# Mutating a minibinder against DNA polymerase III subunit chi

Target, the chi subunit from Betaproteobacteria (possibly a single domain): MTEIAFHFNAPDKLAYACRLLRKAVASGAKVVVTGDETSLQTLDTLLWTFSALEFLPHCRADSPLEQRMVSPIVLAAQIDGNEALPHHQVLLNLSDAVMPGYERFERTIEVVTLDEQDRQNARQRWKHYADRGYAITRHDLKLRENA

Starting binder, 94 residues: GEPEELEPFISKDDKEFLSKLYNKNPKIAERIFKAYIKAYLVRGKDEKEFKKAYEEVKEAVLEIFEIFIKAAKEKKKEKLLKILKKVYNIIKNN

Predicted starting complex, target first:
Amino acid sequence: MTEIAFHFNAPDKLAYACRLLRKAVASGAKVVVTGDETSLQTLDTLLWTFSALEFLPHCRADSPLEQRMVSPIVLAAQIDGNEALPHHQVLLNLSDAVMPGYERFERTIEVVTLDEQDRQNARQRWKHYADRGYAITRHDLKLRENA
Amino acid sequence: GEPEELEPFISKDDKEFLSKLYNKNPKIAERIFKAYIKAYLVRGKDEKEFKKAYEEVKEAVLEIFEIFIKAAKEKKKEKLLKILKKVYNIIKNN
């Protein structure tokens, strides 16, 4: 049963995603990132350009098999029923909705910014997980650092 | 924060602006992708090939940043331009 973690009060969703991915790769974790196409394209750009010197290998779910199998980070617009995913350790959800297929992952990470609409959408995602009996933890990014 | 990291504080709109520019330059994007993957795969195994691939990553990334800088100047995105120039110099000098 996937363990749910909500990271609240992120000042910027994609900047925080990059920090999470850096920590995950450093710890040896395997991450699938899902979200709308614009968010994934933007994240892809940031990882290849601004994070180029940090060596955060990543690919899209439609990348060649060899690349997918060595990539600790896979960007996927859909995660349900897709046999192209090389791992199911951590799901990072950058969308505003619960992503079908999340149940397959050991951990699911939800990111919530300071934007009111984003908070409202996150309350619906929290309710979905709570109604289904998932264990949910909170990480409040305002208490210490936005890293 | 990130005093010496390459994770800049850029607005959501500016990130999307840069992503659109990146996607309009597929030849540079292909160079970055190929060089980066090669560097990653040979890291710790073939130091000469790693250094060669790493320099190719730097060269291609600097080219895309030049495009980013030119576009930010044209759109008078002053905060973004300052960040882009800072990151350009960090990449160039490493």

The site centers on a target helix bearing Thr45, Trp48, Thr49 and Phe50, and the following loop from Ala52 to Pro57. The target's charged Asp12, Arg22 and Glu54 border this largely nonpolar surface.

Every structure here is predicted, and every effect comes from comparing computed interfaces, with nothing measured. Each step mutates the current lead, the best binder so far, beginning with the starting sequence.

## 1. Glu16Lys

Q: Binder Glu16, in helix 2, rests against target Thr38. What does reversing its charge do?

A: Predicted affinity decreases sharply, and the binder can no longer be placed reliably. The Thr38 contact alone does not explain so large a loss.

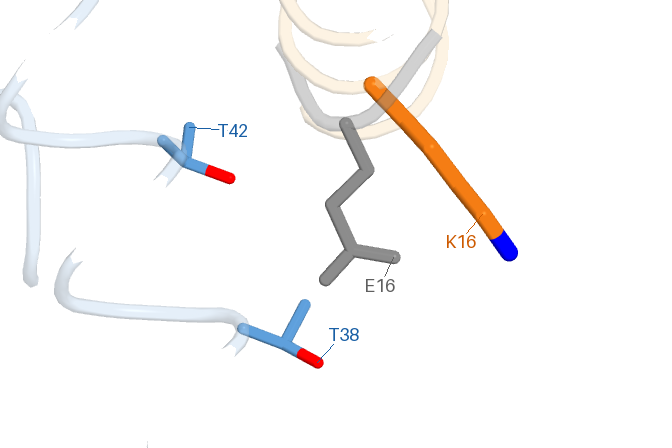
Glu16Lys near target Thr38 and Thr42, with the old side chain gray, the new one orange and target residues blue. Each close-up shows one of several predicted models, with close polar atoms joined by dashes; only those that persist from model to model count as bonds in the text.

## 2. Tyr40Leu

Q: Binder Tyr40, in helix 3, lies against target Pro57. How does leucine compare?

A: Predicted affinity falls steeply, leaving no dependable binding geometry. A flat aromatic ring probably suits the proline better than a branched chain does.

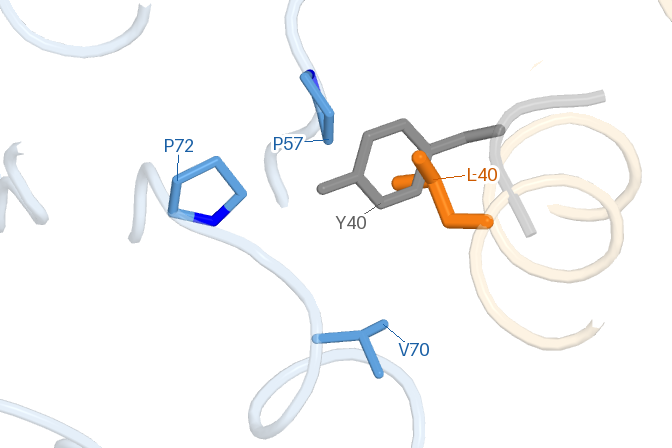
Tyr40Leu beside target Pro57, Val70 and Pro72.

## 3. Leu6Ile + Phe68Thr

Q: Binder Leu6 (helix 1) touches target Leu53, and binder Phe68 (helix 4) touches target Thr49. What happens when both change?

A: A large decrease in predicted affinity follows, and the binder's placement becomes uncertain. Losing the ring may matter, but this step cannot separate the mutations.

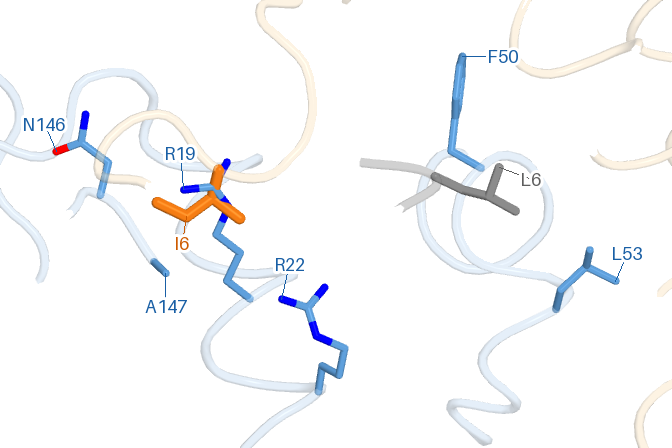
Leu6Ile overlaid on the earlier pose, near target Phe50 and Leu53.

## 4. Phe68Val

Q: What if binder Phe68, against target Thr49, is replaced alone, by valine?

A: Predicted affinity again decreases greatly, with no convincing complex. Valine is probably too small to fill the ring's space, as threonine may be in step 3.

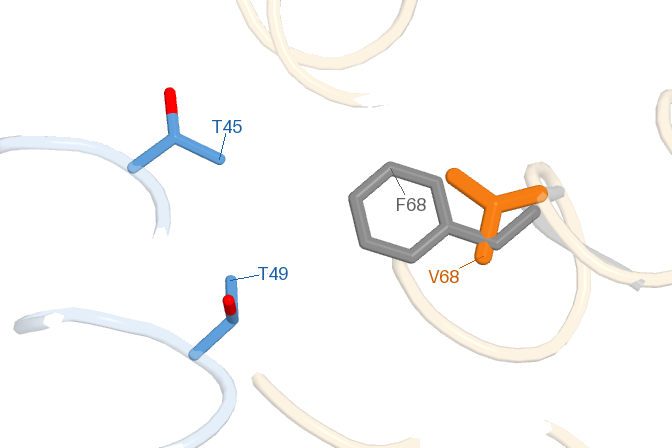
Phe68Val overlaid on the earlier pose, near target Thr45 and Thr49.

## 5. Ile64Leu

Q: Binder Ile64, in helix 4, only grazes target Thr49. What does its isomer do?

A: Predicted affinity decreases. Leu64 settles against Thr49 and binder Ala39 meets target Phe55, but binder Tyr22 loses its own Thr49 contact. The shifted branch may disturb neighboring packing. The starting binder remains the current lead.

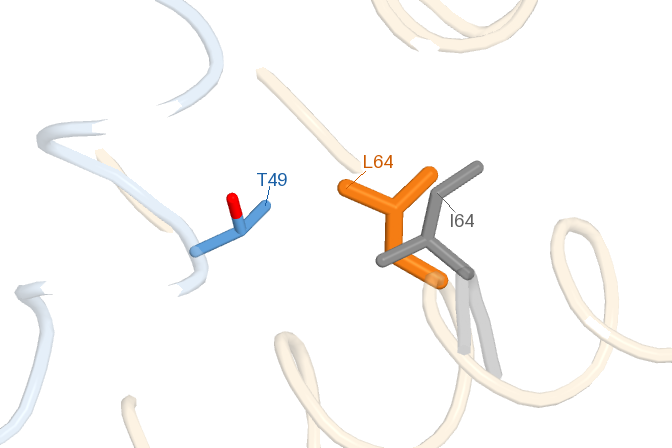
Ile64Leu beside target Thr49.

## 6. Tyr22Phe + Phe33Lys

Q: Binder Tyr22 (helix 2) covers target Thr45, Trp48 and Thr49, while binder Phe33 (helix 3) touches target Trp48 and Gln67. How does this pair of mutations fare?

A: Predicted affinity increases greatly, and both enter the current lead. Phe22 keeps the same partners, Lys33 retains only Trp48, and binder Ala39 meets target Phe55. Shedding a partly buried hydroxyl could help, as could putting lysine at an exposed edge, but neither is tested alone.

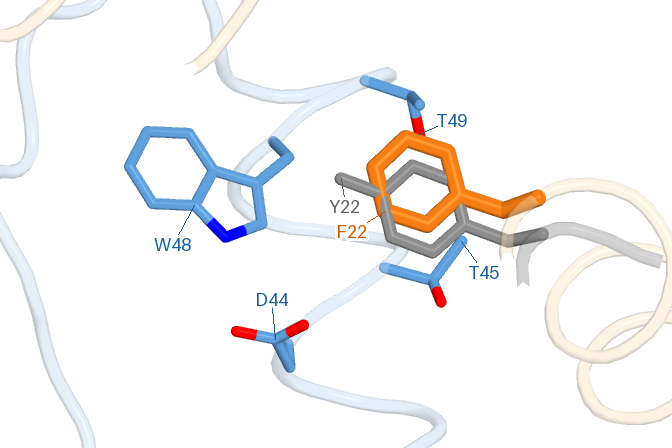
Tyr22Phe among target Thr45, Trp48 and Thr49.

## 7. Lys15Phe

Q: Binder Lys15, in helix 2, forms a salt bridge with target Asp12 and touches target Leu14, Thr42 and Leu46. What does an aromatic ring do here?

A: It brings a steep decrease in predicted affinity. Phe15 keeps Thr42 and Leu46 but loses Leu14 and the salt bridge, suggesting that nonpolar bulk cannot replace the charge pair.

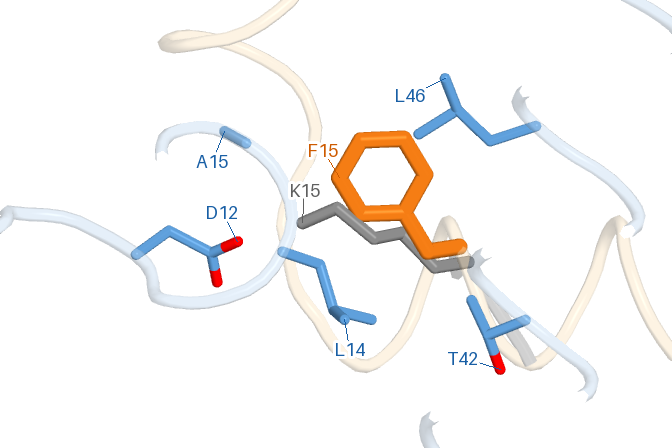
Lys15Phe near target Asp12, Thr42 and Leu46.

## 8. Leu18Trp + Phe68Asn

Q: Binder Leu18 (helix 2) contacts target Phe50, and binder Phe68 contacts target Thr49. What if the first grows and the second turns polar?

A: Predicted affinity drops sharply, and no reliable arrangement emerges. Tryptophan may crowd the interface, although step 4 suggests that losing Phe68 could be enough.

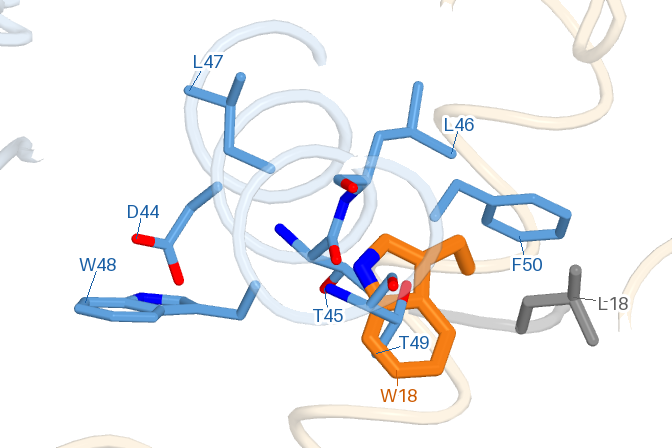
Leu18Trp overlaid on the earlier pose, near target Leu46, Thr49 and Phe50.

## 9. Leu18Ser

Q: What follows when binder Leu18, against target Phe50, shrinks to serine?

A: Predicted affinity is essentially unchanged. Ser18 merely brushes target Thr45 and Phe50, so the leucine's packing appears dispensable. The current lead keeps Leu18.

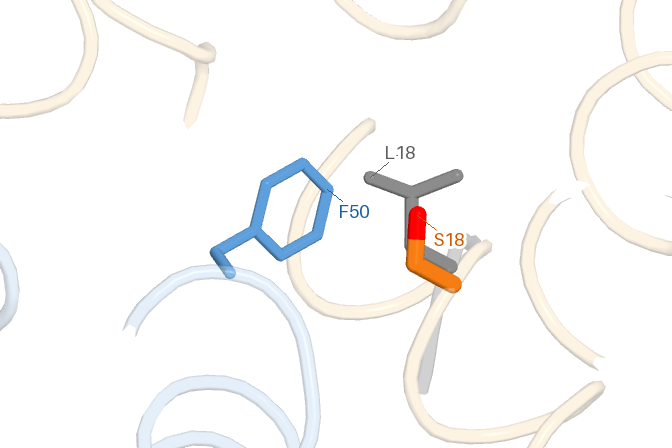
Leu18Ser beside target Phe50.

## 10. Glu7Ile

Q: Binder Glu7, in helix 1, makes a salt bridge with target Arg22 and sits near target Glu54. What does isoleucine change?

A: Predicted affinity increases, and Ile7 joins the current lead. It nestles against target Ala15, Leu46 and Phe50. Binder Glu4 gains a hydrogen bond to target Ser51, while binder Lys15 leaves Leu46. Nonpolar packing and relief from charge repulsion probably outweigh the lost bridge.

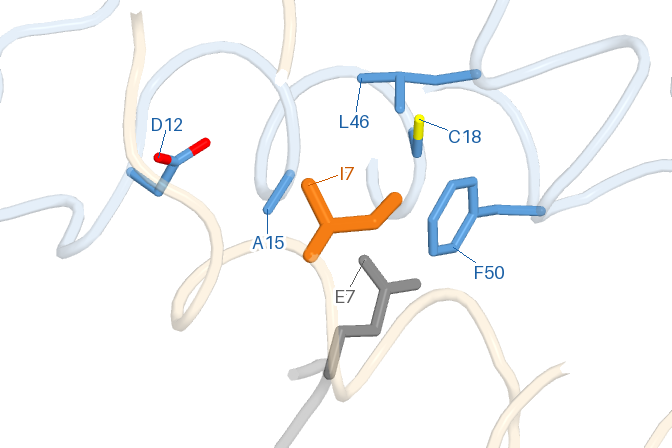
Glu7Ile near target Ala15, Leu46 and Phe50, with the old binder overlaid on the new pose.

## 11. Lys15Ser + Glu16Thr

Q: Binder Lys15 pairs with target Asp12 and touches target Thr42, while binder Glu16 meets target Thr38. How do short, neutral replacements compare?

A: Predicted affinity decreases markedly. Both new residues only skim Thr42. Contacts also shift elsewhere: binder Glu5 pairs with target Arg19, and binder Glu4 loses target Arg22. The missing Asp12 bridge is a plausible cause, though step 1 shows that position 16 is sensitive too.

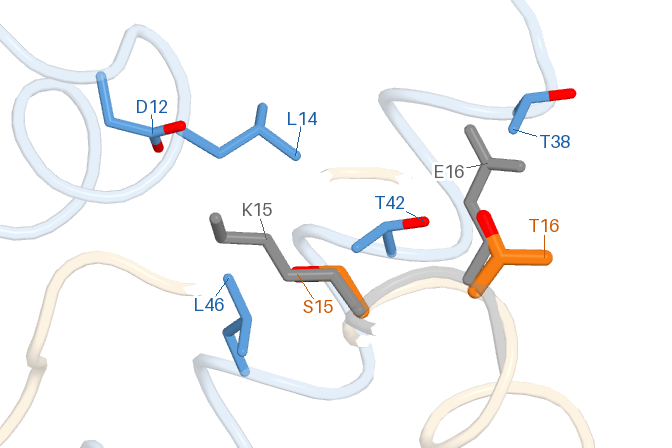
Lys15Ser + Glu16Thr near target Asp12, Thr38 and Thr42.

## 12. Tyr36Asn

Q: Binder Tyr36, in helix 3, touches target Trp48, Ala52, Phe55, Leu56 and Pro57, and hydrogen-bonds to the Leu56 backbone. What does asparagine do?

A: Predicted affinity increases, so Asn36 is carried forward. It keeps Trp48 and Phe55 and hydrogen-bonds to the Ala52 backbone. Binder Tyr40 now reaches target Pro72, and binder Val57 reaches Ala52. The smaller residue may let its neighbors settle closer to the target.

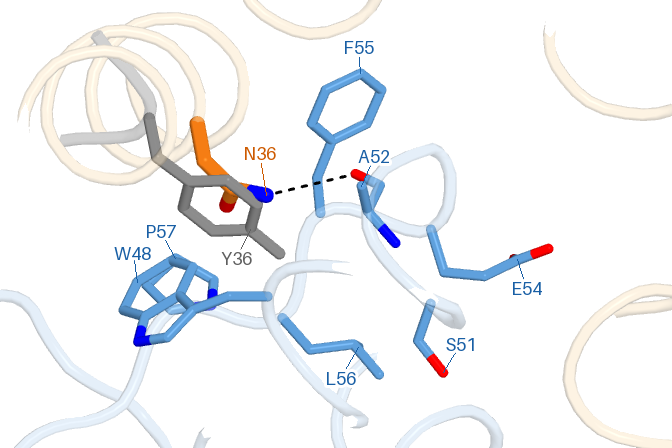
Tyr36Asn among target Trp48, Ala52, Phe55 and Leu56.

## 13. Pro3Trp

Q: Binder Pro3, in helix 1, leans on target Phe50. What is the effect of tryptophan?

A: Predicted affinity holds about level, and Pro3 stays. Trp3 touches target Phe50, Ser51 and Glu54, but binder Ile7 loses target Leu46, so gains and losses may cancel.

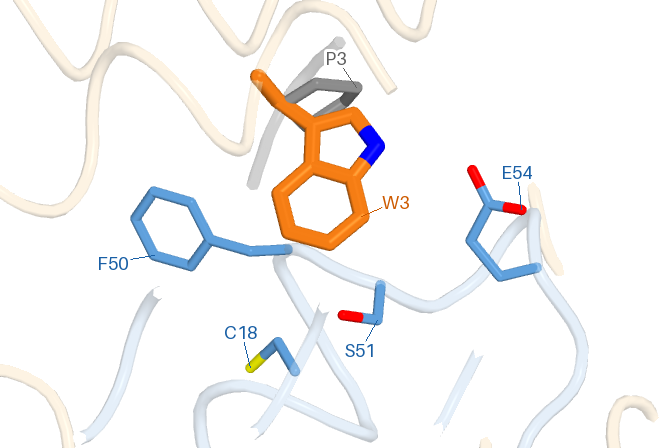
Pro3Trp near target Phe50, Ser51 and Glu54.

## 14. Gly1Asn + Tyr40Lys

Q: The binder's terminal Gly1 hydrogen-bonds through its backbone to target Glu54, and binder Tyr40 touches target Pro57 and Pro72. What comes of replacing both?

A: There is a large decrease in predicted affinity, with no trustworthy placement. Step 2 makes the lost ring a likely contributor, but Gly1Asn is not tested separately.

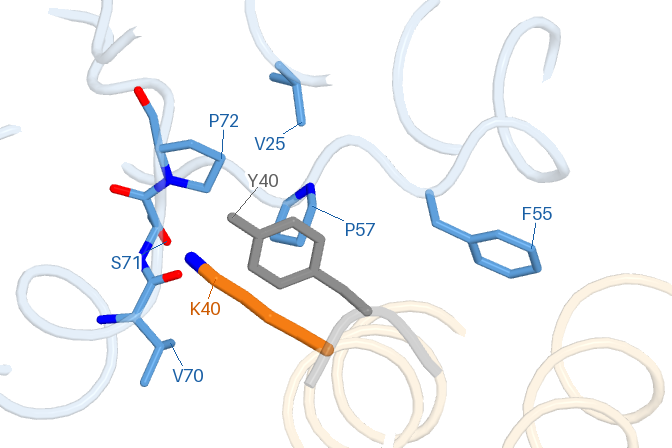
Tyr40Lys overlaid on the earlier pose, near target Pro57 and Pro72.

## 15. Leu84Val

Q: Binder Leu84, in helix 5, has only glancing contact with target Phe50. What does shortening it do?

A: Predicted affinity hardly moves, and Leu84 is retained. Val84 has no consistent target partner, suggesting that the original contact contributes little.

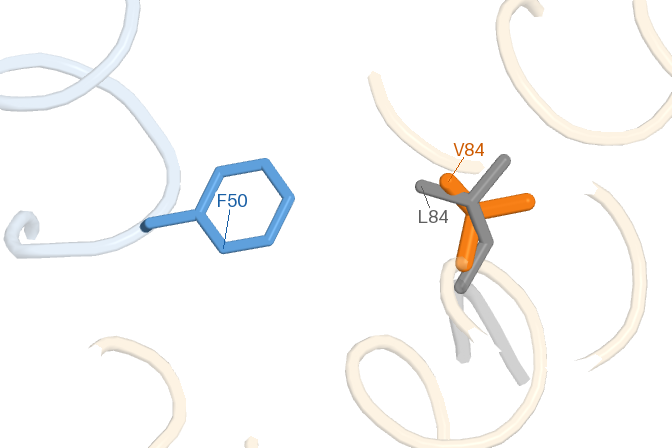
Leu84Val near target Phe50.

## 16. Ile7Val + Lys15Ile

Q: Binder Ile7 touches target Ala15, Leu46 and Phe50, while binder Lys15 pairs with target Asp12 and touches target Thr42. How does this combination fare?

A: Predicted affinity decreases, leaving the current lead in place. Val7 trades Leu46 for target Cys18, and Ile15 keeps only Thr42. Binder Glu5 takes over from binder Glu4 at target Arg22, but lies near the like-charged target Glu54. Losing the Asp12 bridge may again be costly, although the mutations' effects cannot be separated.

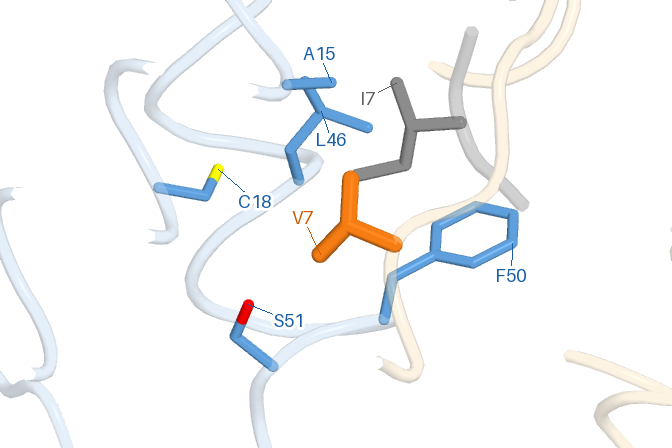
Ile7Val near target Ala15, Cys18 and Phe50, with the old binder overlaid on the new pose.

## 17. Tyr54Phe

Q: Binder Tyr54, in helix 4, lies against target Leu53 and Phe55. What happens without its hydroxyl?

A: Predicted affinity stays about the same, and the current lead keeps Tyr54. Phe54 holds both partners, and binder Asn94 picks up Leu53. The ring probably does the work here.

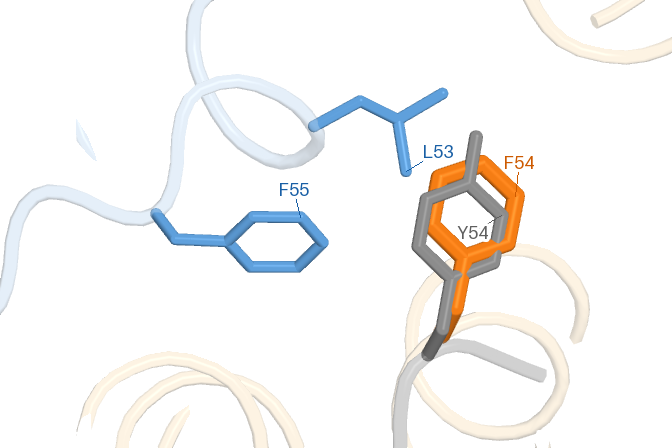
Tyr54Phe beside target Leu53 and Phe55.

## What this target wants from a binder

The best design carries Glu7Ile + Tyr22Phe + Phe33Lys + Tyr36Asn, and its predicted affinity is far above that of the starting binder.

Its sequence: GEPEELIPFISKDDKEFLSKLFNKNPKIAERIKKANIKAYLVRGKDEKEFKKAYEEVKEAVLEIFEIFIKAAKEKKKEKLLKILKKVYNIIKNN

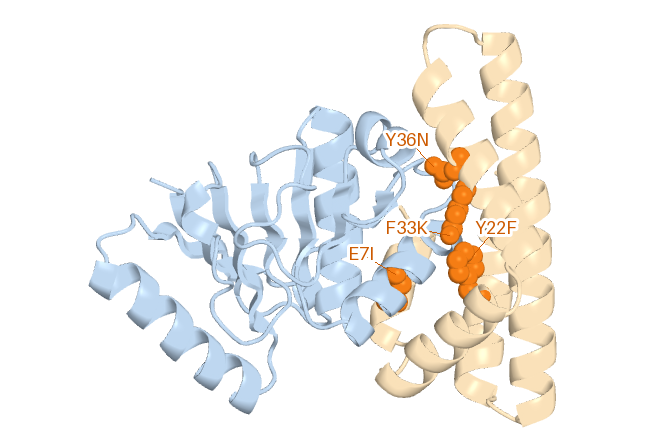
The whole final complex, with the target pale blue, the binder pale orange and side chains that differ from the start as orange spheres.

The predictions favor nonpolar packing supported by a few well-placed polar groups. On the binder, that means isoleucine at 7 against target Ala15, Leu46 and Phe50, an aromatic ring at 40 against target Pro57, and another at 68 against target Thr49. Binder Phe22 and Lys33 are favored together around target Trp48. The preferred polar residues are lysine at 15 for target Asp12, glutamate at 16 beside target Thr38, and a compact asparagine at 36 for the backbone of target Ala52.

Binder positions 3, 18, 54 and 84 each tolerate a substitution without predicted gain. The predictions argue against removing the charge at 15, reversing it at 16, using leucine at 64, or giving up the rings at 40 and 68.